Sequence Edits in a Minibinder against 3-Deoxy-D-manno-octulosonate 8-Phosphate Phosphatase

The most distinctive residue of the site was a histidine on a target helix, an aromatic side chain that can also form hydrogen bonds, lying beside an exposed strand rich in hydrophobic residues. The target was the 3-deoxy-D-manno-octulosonate 8-phosphate phosphatase of a Nitrospirota bacterium, an enzyme of the pathway that supplies a sugar of the bacterial outer membrane. Every structure and every judgement of binding below was computed, and nothing was measured in the laboratory.

Target sequence: MRSTSLSDKAKKIEFLLLDVDGILTDGKIFIDSYGNELKTFHIHDGHGIYLIKKAGIDVGIISGRSSRSVEHRAKELNITEVYQGITDKVSAYKQIKGKYNLSDECVAFMGDDLIDLPLLGLVGFSATAADAVSEVKEAVDMVTEKPGGGGAVRELIDFILKAKG

Starting binder sequence: MEIKKEVFADNPLDILEAIRKFRERFPEINFDISIIALEGDDGEIIFKVFVDPEEDEEVSDEIFEEMRSYLESLLEEVERKYQ

Modelled complex:
Amino acid sequence: MRSTSLSDKAKKIEFLLLDVDGILTDGKIFIDSYGNELKTFHIHDGHGIYLIKKAGIDVGIISGRSSRSVEHRAKELNITEVYQGITDKVSAYKQIKGKYNLSDECVAFMGDDLIDLPLLGLVGFSATAADAVSEVKEAVDMVTEKPGGGGAVRELIDFILKAKG
Amino acid sequence: MEIKKEVFADNPLDILEAIRKFRERFPEINFDISIIALEGDDGEIIFKVFVDPEEDEEVSDEIFEEMRSYLESLLEEVERKYQ
Repeated sequence: MRSTSLSDKAKKIEFLLLDVDGILTDGKIFIDSYGNELKTFHIHDGHGIYLIKKAGIDVGIISGRSSRSVEHRAKELNITEVYQGITDKVSAYKQIKGKYNLSDECVAFMGDDLIDLPLLGLVGFSATAADAVSEVKEAVDMVTEKPGGGGAVRELIDFILKAKG
Repeated sequence: MEIKKEVFADNPLDILEAIRKFRERFPEINFDISIIALEGDDGEIIFKVFVDPEEDEEVSDEIFEEMRSYLESLLEEVERKYQ
């Protein structure tokens, strides 16, 4: 039995799901004594999201944490499917699939830690960043050369868009 | 409702000091502050500061403008430090 090539999987993608901490950000969270939170994003990831949405591929966020910084960032990027505070990412994924009438093979997910493994195992195209935990890197279709918050999402997006021609 | 200001800086502690001064100016108003650092190609970092009054907080247009103006002045002062 032949394996489907990574490029062939990427050609089928109609929806991109992204974790936040360690994927869109570098995974560091600065919290002061008042609870003010700072998250570091990368400008190229934001532009990549704009480009993939222009190509007709929807983007969503699934995060185990709840953060107002993420709400503001998602609004800036016109991402309307935002699921925060999620302990069961597979359940949220099933809701999105139903809403958009998607099969698993049409969905890409980028996550970086053990909590992401159930969802990474279900999607048609699984990816992670260079600095993810080794268990995740061993389990996914693609590991980017760039780290989370350092352009990893842009790298994935560029790969998907190149595969689609 | 949100107040948003962008500023170039190298040290997030300068941003947090500005936020401390902002909270001291408006101690009677409950709000959340969120900070996004956006890193680009050249190693430059843009800090975006968002101030969101809590849901049940009444903020007149007058007070909102005072908050916006003061936040802007604080962050402009931070940015001048890097010139």

The histidine was H72 of the target. In the starting model the binder, an 83-residue minibinder, placed F50 against it and also reached it with E2 and D52. The binder's second strand, residues 34 to 39, paired with the target strand running through K39, F41 and I43. Its first helix covered F30, Y34 and N36 of the target, and its D32 formed a salt bridge with the target's R68. Each candidate below carried one or two edits to the best design so far.

The first candidate carried S34W. S34 lay on the binder's second strand and rested against the target's S69. The interface with the target after S34W was predicted to be less stable, and the starting design was kept. W34 had no confidently predicted position. The likely reason is size, since indole is far bulkier than the serine side chain it replaced.

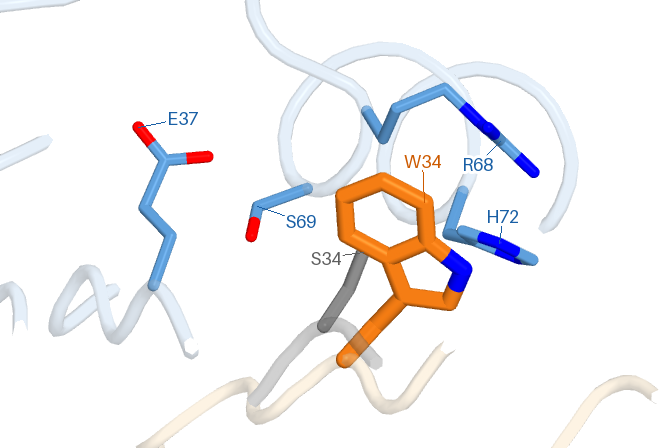
S34W in close-up, with the old side chain in gray, the new one in orange and the target's E37, R68, S69 and H72 in blue. These views use one predicted model apiece and draw its polar contacts as dashes; the text counts only contacts that most of the models share.

The next candidate combined R23H, on the first helix, with E39I, on the second strand. R23 had lain against the target's Y34 and hydrogen-bonded to N36, while E39 had paired through its backbone with F41 and I43. Together the edits were predicted to improve binding, and both were carried forward. H23 kept both of the arginine's contacts. I39 kept the strand pairing and added side-chain contact with the target's T40 and H42, which perhaps suited a hydrophobic residue better than a charged one. The two edits were never tested apart, so the predicted gain cannot be assigned to either.

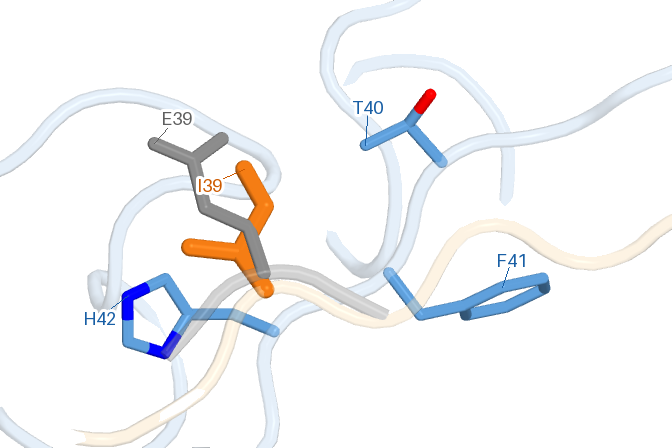
E39I in close-up, with the target's T40, F41 and H42.

F50L followed, on the binder's third strand, where F50 had packed against the target's H72. Introducing F50L was predicted to decrease the binder's affinity for the target by a large margin, and the edit was dropped. L50 had no confident position. Leucine is hydrophobic but not aromatic, and the loss of a ring beside the histidine is a plausible cause.

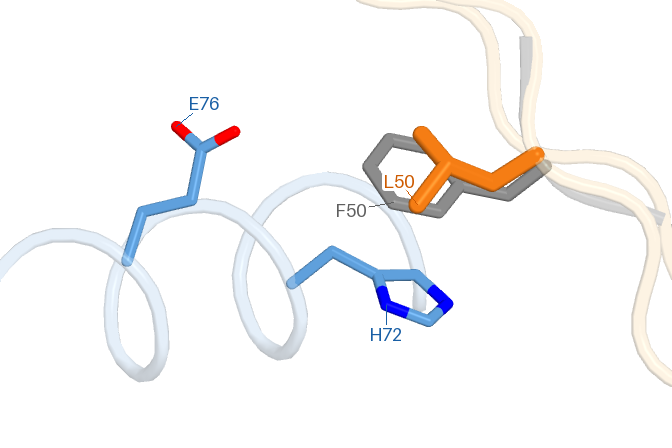
F50L in close-up, with the target's H72 and E76.

The candidate with L38Q altered the second strand, where the binder's L38 had packed against F41, H42 and I43 of the target. It was predicted to be a looser binder than the best design so far, which stayed unchanged. Q38 gained a hydrogen bond to the target's R73 but kept only I43 of the earlier packing. A polar amide was probably a poor replacement for leucine in so hydrophobic a patch.

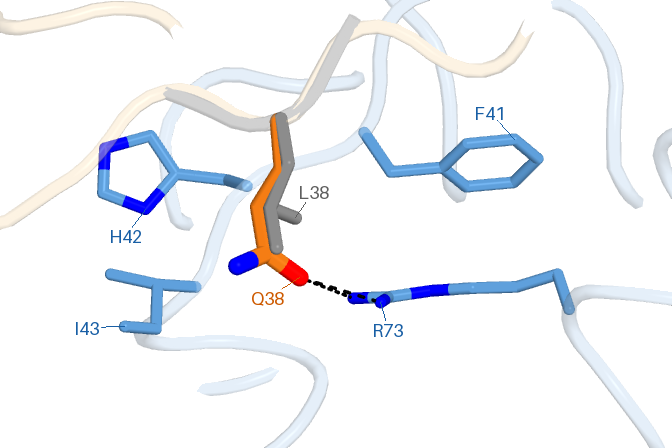
L38Q in close-up, with the target's F41, H42, I43 and R73.

Two edits came together in the next candidate, I33K and D41S. The binder's I33 had packed on the target's N36, and its D41, in a loop, had hydrogen-bonded to H44. The pair's predicted affinity was sharply down, and neither edit was kept. Neither new side chain was placed with confidence. The serine gave up a negative charge beside a histidine, which may have mattered, but the pair was not separated and the blame cannot be divided.

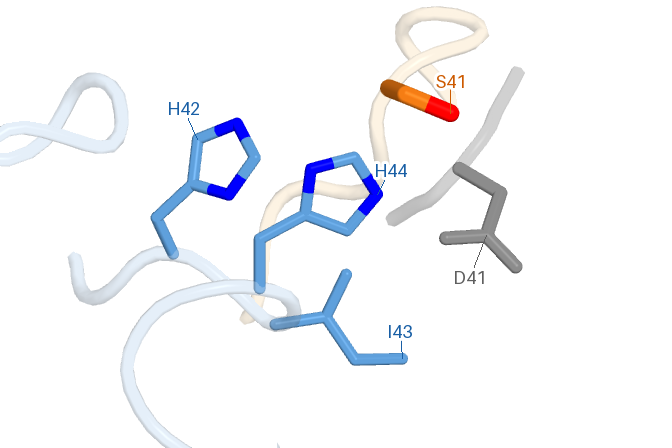
D41S in close-up, with the target's H42, I43 and H44.

S34L returned to the position facing the target's S69, still occupied by serine. The interface with the target after S34L was predicted to be much less stable, and the best design so far stood. Like the tryptophan, L34 had no confident position. Leucine is smaller than tryptophan but still much larger than serine, so lack of room remains the simplest inference.

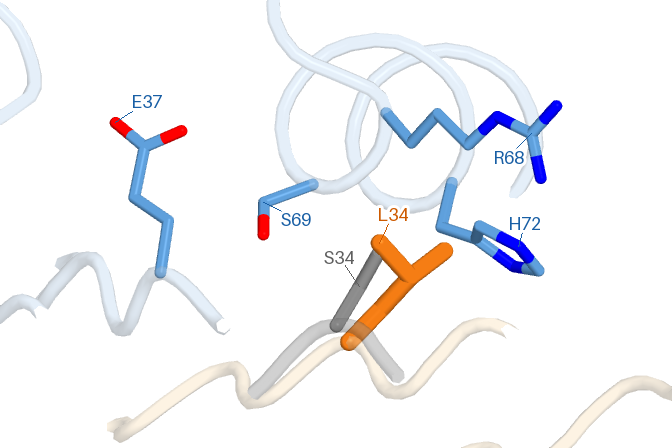
S34L in close-up, with the target's E37, R68, S69 and H72.

I36V trimmed a neighbouring residue on the same strand. I36 had packed against the target's F41, S69 and R73. The edit was predicted to impair binding, and isoleucine was retained. V36 still met F41 and S69 but no longer reached R73. Valine is one carbon shorter, which probably accounts for the missing contact and perhaps for the weaker prediction.

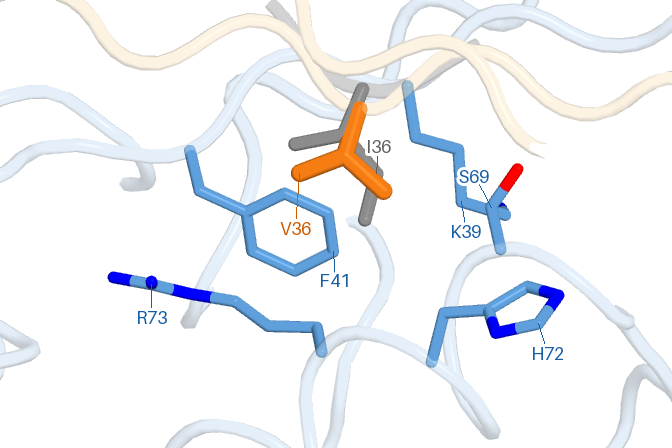
I36V in close-up, with the target's K39, F41, S69, H72 and R73.

I19T lay on the first helix, where I19 had made only marginal contact with D32 and N36 of the target. Introducing I19T was predicted to increase the binder's affinity for the target, and the edit was carried forward. T19 formed a hydrogen bond to N36, and the backbone of the binder's I39 gained one to H42. A side chain able to hydrogen-bond probably suited these polar neighbours better than a purely hydrophobic one.

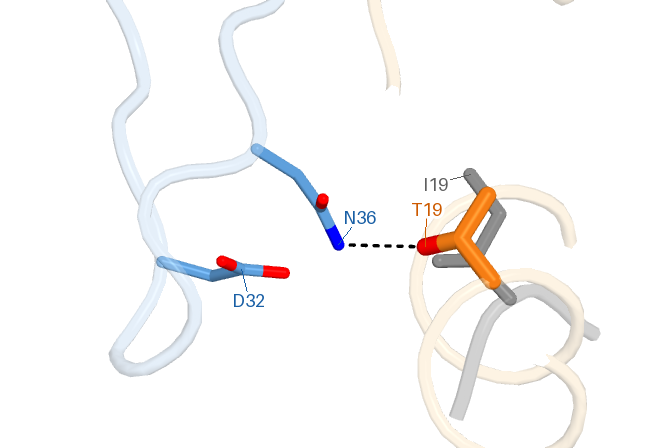
I19T in close-up, with the target's D32 and N36.

I35T came next, on the second strand. I35 had paired through its backbone with the target's E37 and K39 and packed on L38. The candidate was predicted to be indistinguishable from the best design so far, and the edit was not adopted. T35 kept all of those contacts and its backbone gained a hydrogen bond to S69. Elsewhere, the binder's P12 and L16 gained packing on L38 and F30 respectively, while E2 lost its hydrogen bond to H72. These changes may have offset one another.

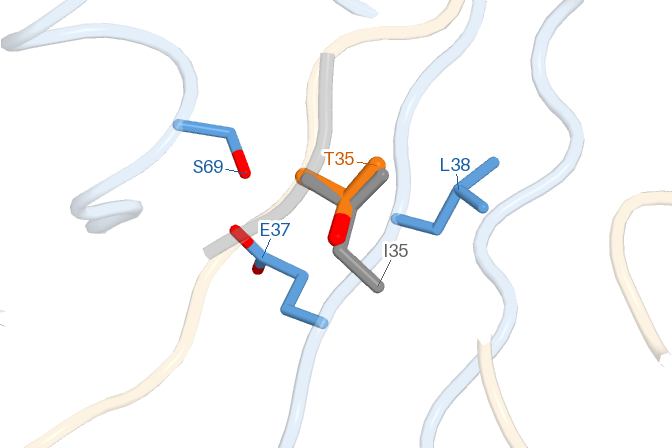
I35T in close-up, with the target's E37, L38 and S69.

A37S added a hydroxyl group at the middle of the strand pairing, where A37 had bonded through its backbone with the target's K39 and F41 and packed on T40. The predicted affinity was down, and alanine stayed. S37 kept every one of those contacts and added a hydrogen bond to T40, while the binder's E2 lost its bond to H72. That same loss had accompanied I35T without a predicted penalty, so the contacts do not explain the result.

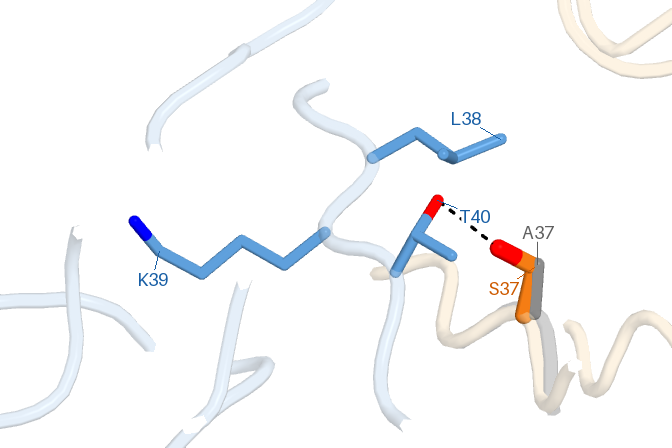
A37S in close-up, with the target's L38, K39 and T40.

S34A replaced the serine facing the target's S69 with alanine. The interface with the target after S34A was predicted to be more stable, and the edit joined the best design so far. A34 packed on both R68 and S69, and the binder's D32 regained packing on R68. Against this, K4 lost its salt bridge with E76 and D52 lost one with R68. A small, nonpolar side chain probably fitted this tight place where larger ones had not.

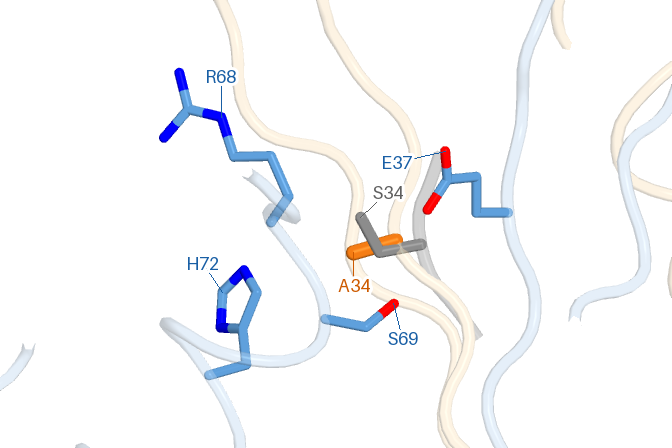
S34A in close-up, with the target's E37, R68, S69 and H72.

E24D shortened an acidic residue on the first helix, where E24 had made slight contact with the target's Y34. It was predicted to make no difference to binding, and glutamate was kept. D24 formed a hydrogen bond to Y34, yet the prediction did not move. The added bond may simply have been worth little at this position.

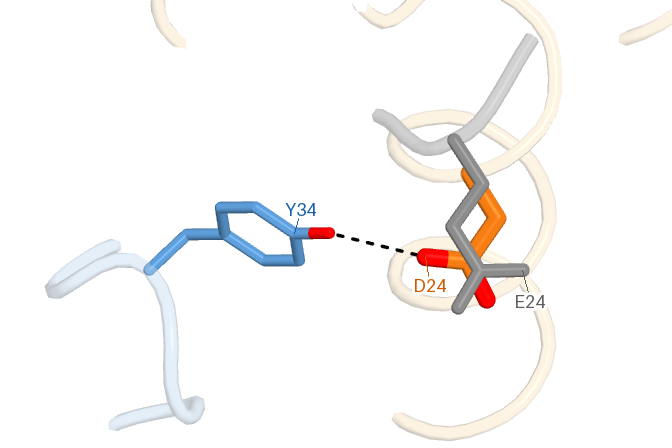
E24D in close-up, with the target's Y34.

A37V placed a larger hydrophobic side chain at the position where serine had been tried, with alanine still pairing with K39 and F41 and packing on T40. Introducing A37V was predicted to decrease the binder's affinity for the target, and alanine was retained. V37 kept the pairing and added contact with the target's L38, while the binder's P12 lost its packing on F30. Serine and valine are both larger than alanine, so limited room is possible, though the contacts do not show it.

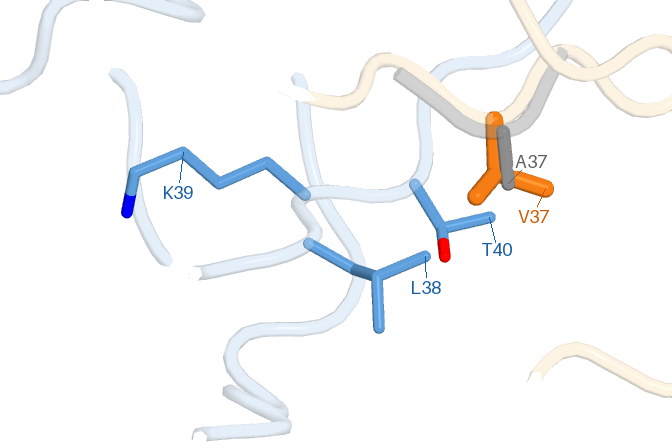
A37V in close-up, with the target's L38, K39 and T40.

R20E reversed a charge on the first helix, where R20 had packed on the target's Y34. The candidate was predicted to be a tighter binder than the best design so far, and the edit was carried forward. E20 still met Y34, also touched the target's D32, and hydrogen-bonded to both the backbone and the side chain of S33. Those bonds probably outweighed the closeness of two acidic residues.

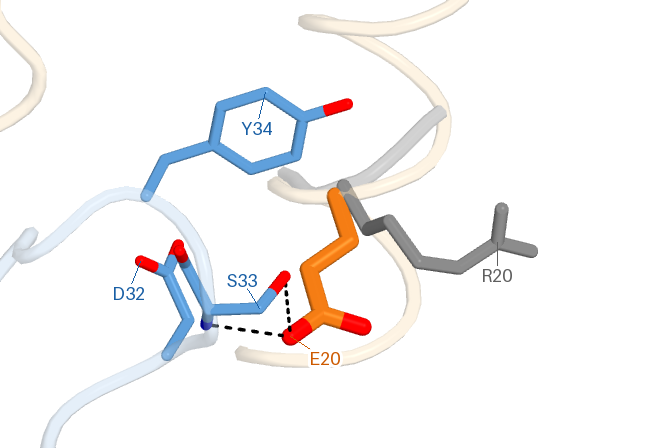
R20E in close-up, with the target's D32, S33 and Y34.

I35L then exchanged one hydrophobic residue for another of the same size. I35 had paired through its backbone with the target's E37 and K39, packed on L38 and bonded through its backbone to S69. The predicted affinity was down, and isoleucine stayed. L35 packed on E37 and L38 and kept the backbone bonds to K39 and S69, but the one to E37 was gone. That loss in the strand pairing is the likeliest reason, since threonine had preserved it without a predicted penalty.

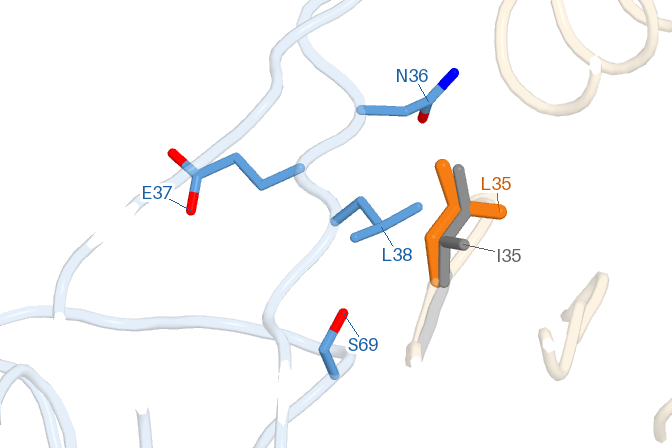
I35L in close-up, with the target's N36, E37, L38 and S69.

No further candidates followed. The best design overall carried I19T, R20E, R23H, S34A and E39I, and was predicted to bind far better than the starting design.

Final binder sequence: MEIKKEVFADNPLDILEATEKFHERFPEINFDIAIIALIGDDGEIIFKVFVDPEEDEEVSDEIFEEMRSYLESLLEEVERKYQ

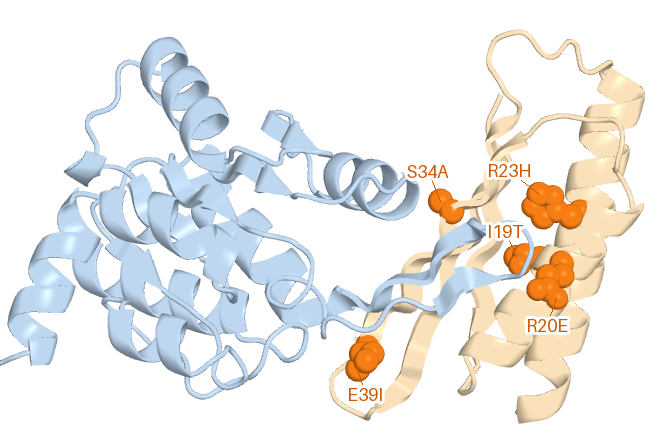
The whole final complex, with the target in pale blue, the binder in pale orange and the side chains that differ from the start as orange spheres.

Taken together, the predictions favor a binder whose second strand pairs with the target's strand from E37 to I43. Along it, position 34 calls for a very small side chain, with alanine preferred to serine and bulky leucine or tryptophan avoided. Position 35 needs a residue that preserves the whole pairing, as isoleucine and threonine did and leucine did not. Position 36 favors the full length of isoleucine, position 37 favors alanine, and position 38 favors a hydrophobic leucine over a polar glutamine.

On the third strand, the predictions favor an aromatic phenylalanine at position 50, against the target's H72. On the first helix they favor side chains that hydrogen-bond to the target's polar stretch from D32 to N36, as threonine at 19 and glutamate at 20 did, although the bond gained by E24D brought no predicted benefit. Histidine at 23 and isoleucine at 39 are favored only as a pair, and the binder's I33 and D41 are best left in place, since replacing both at once carried a large predicted cost and the share of each is unknown.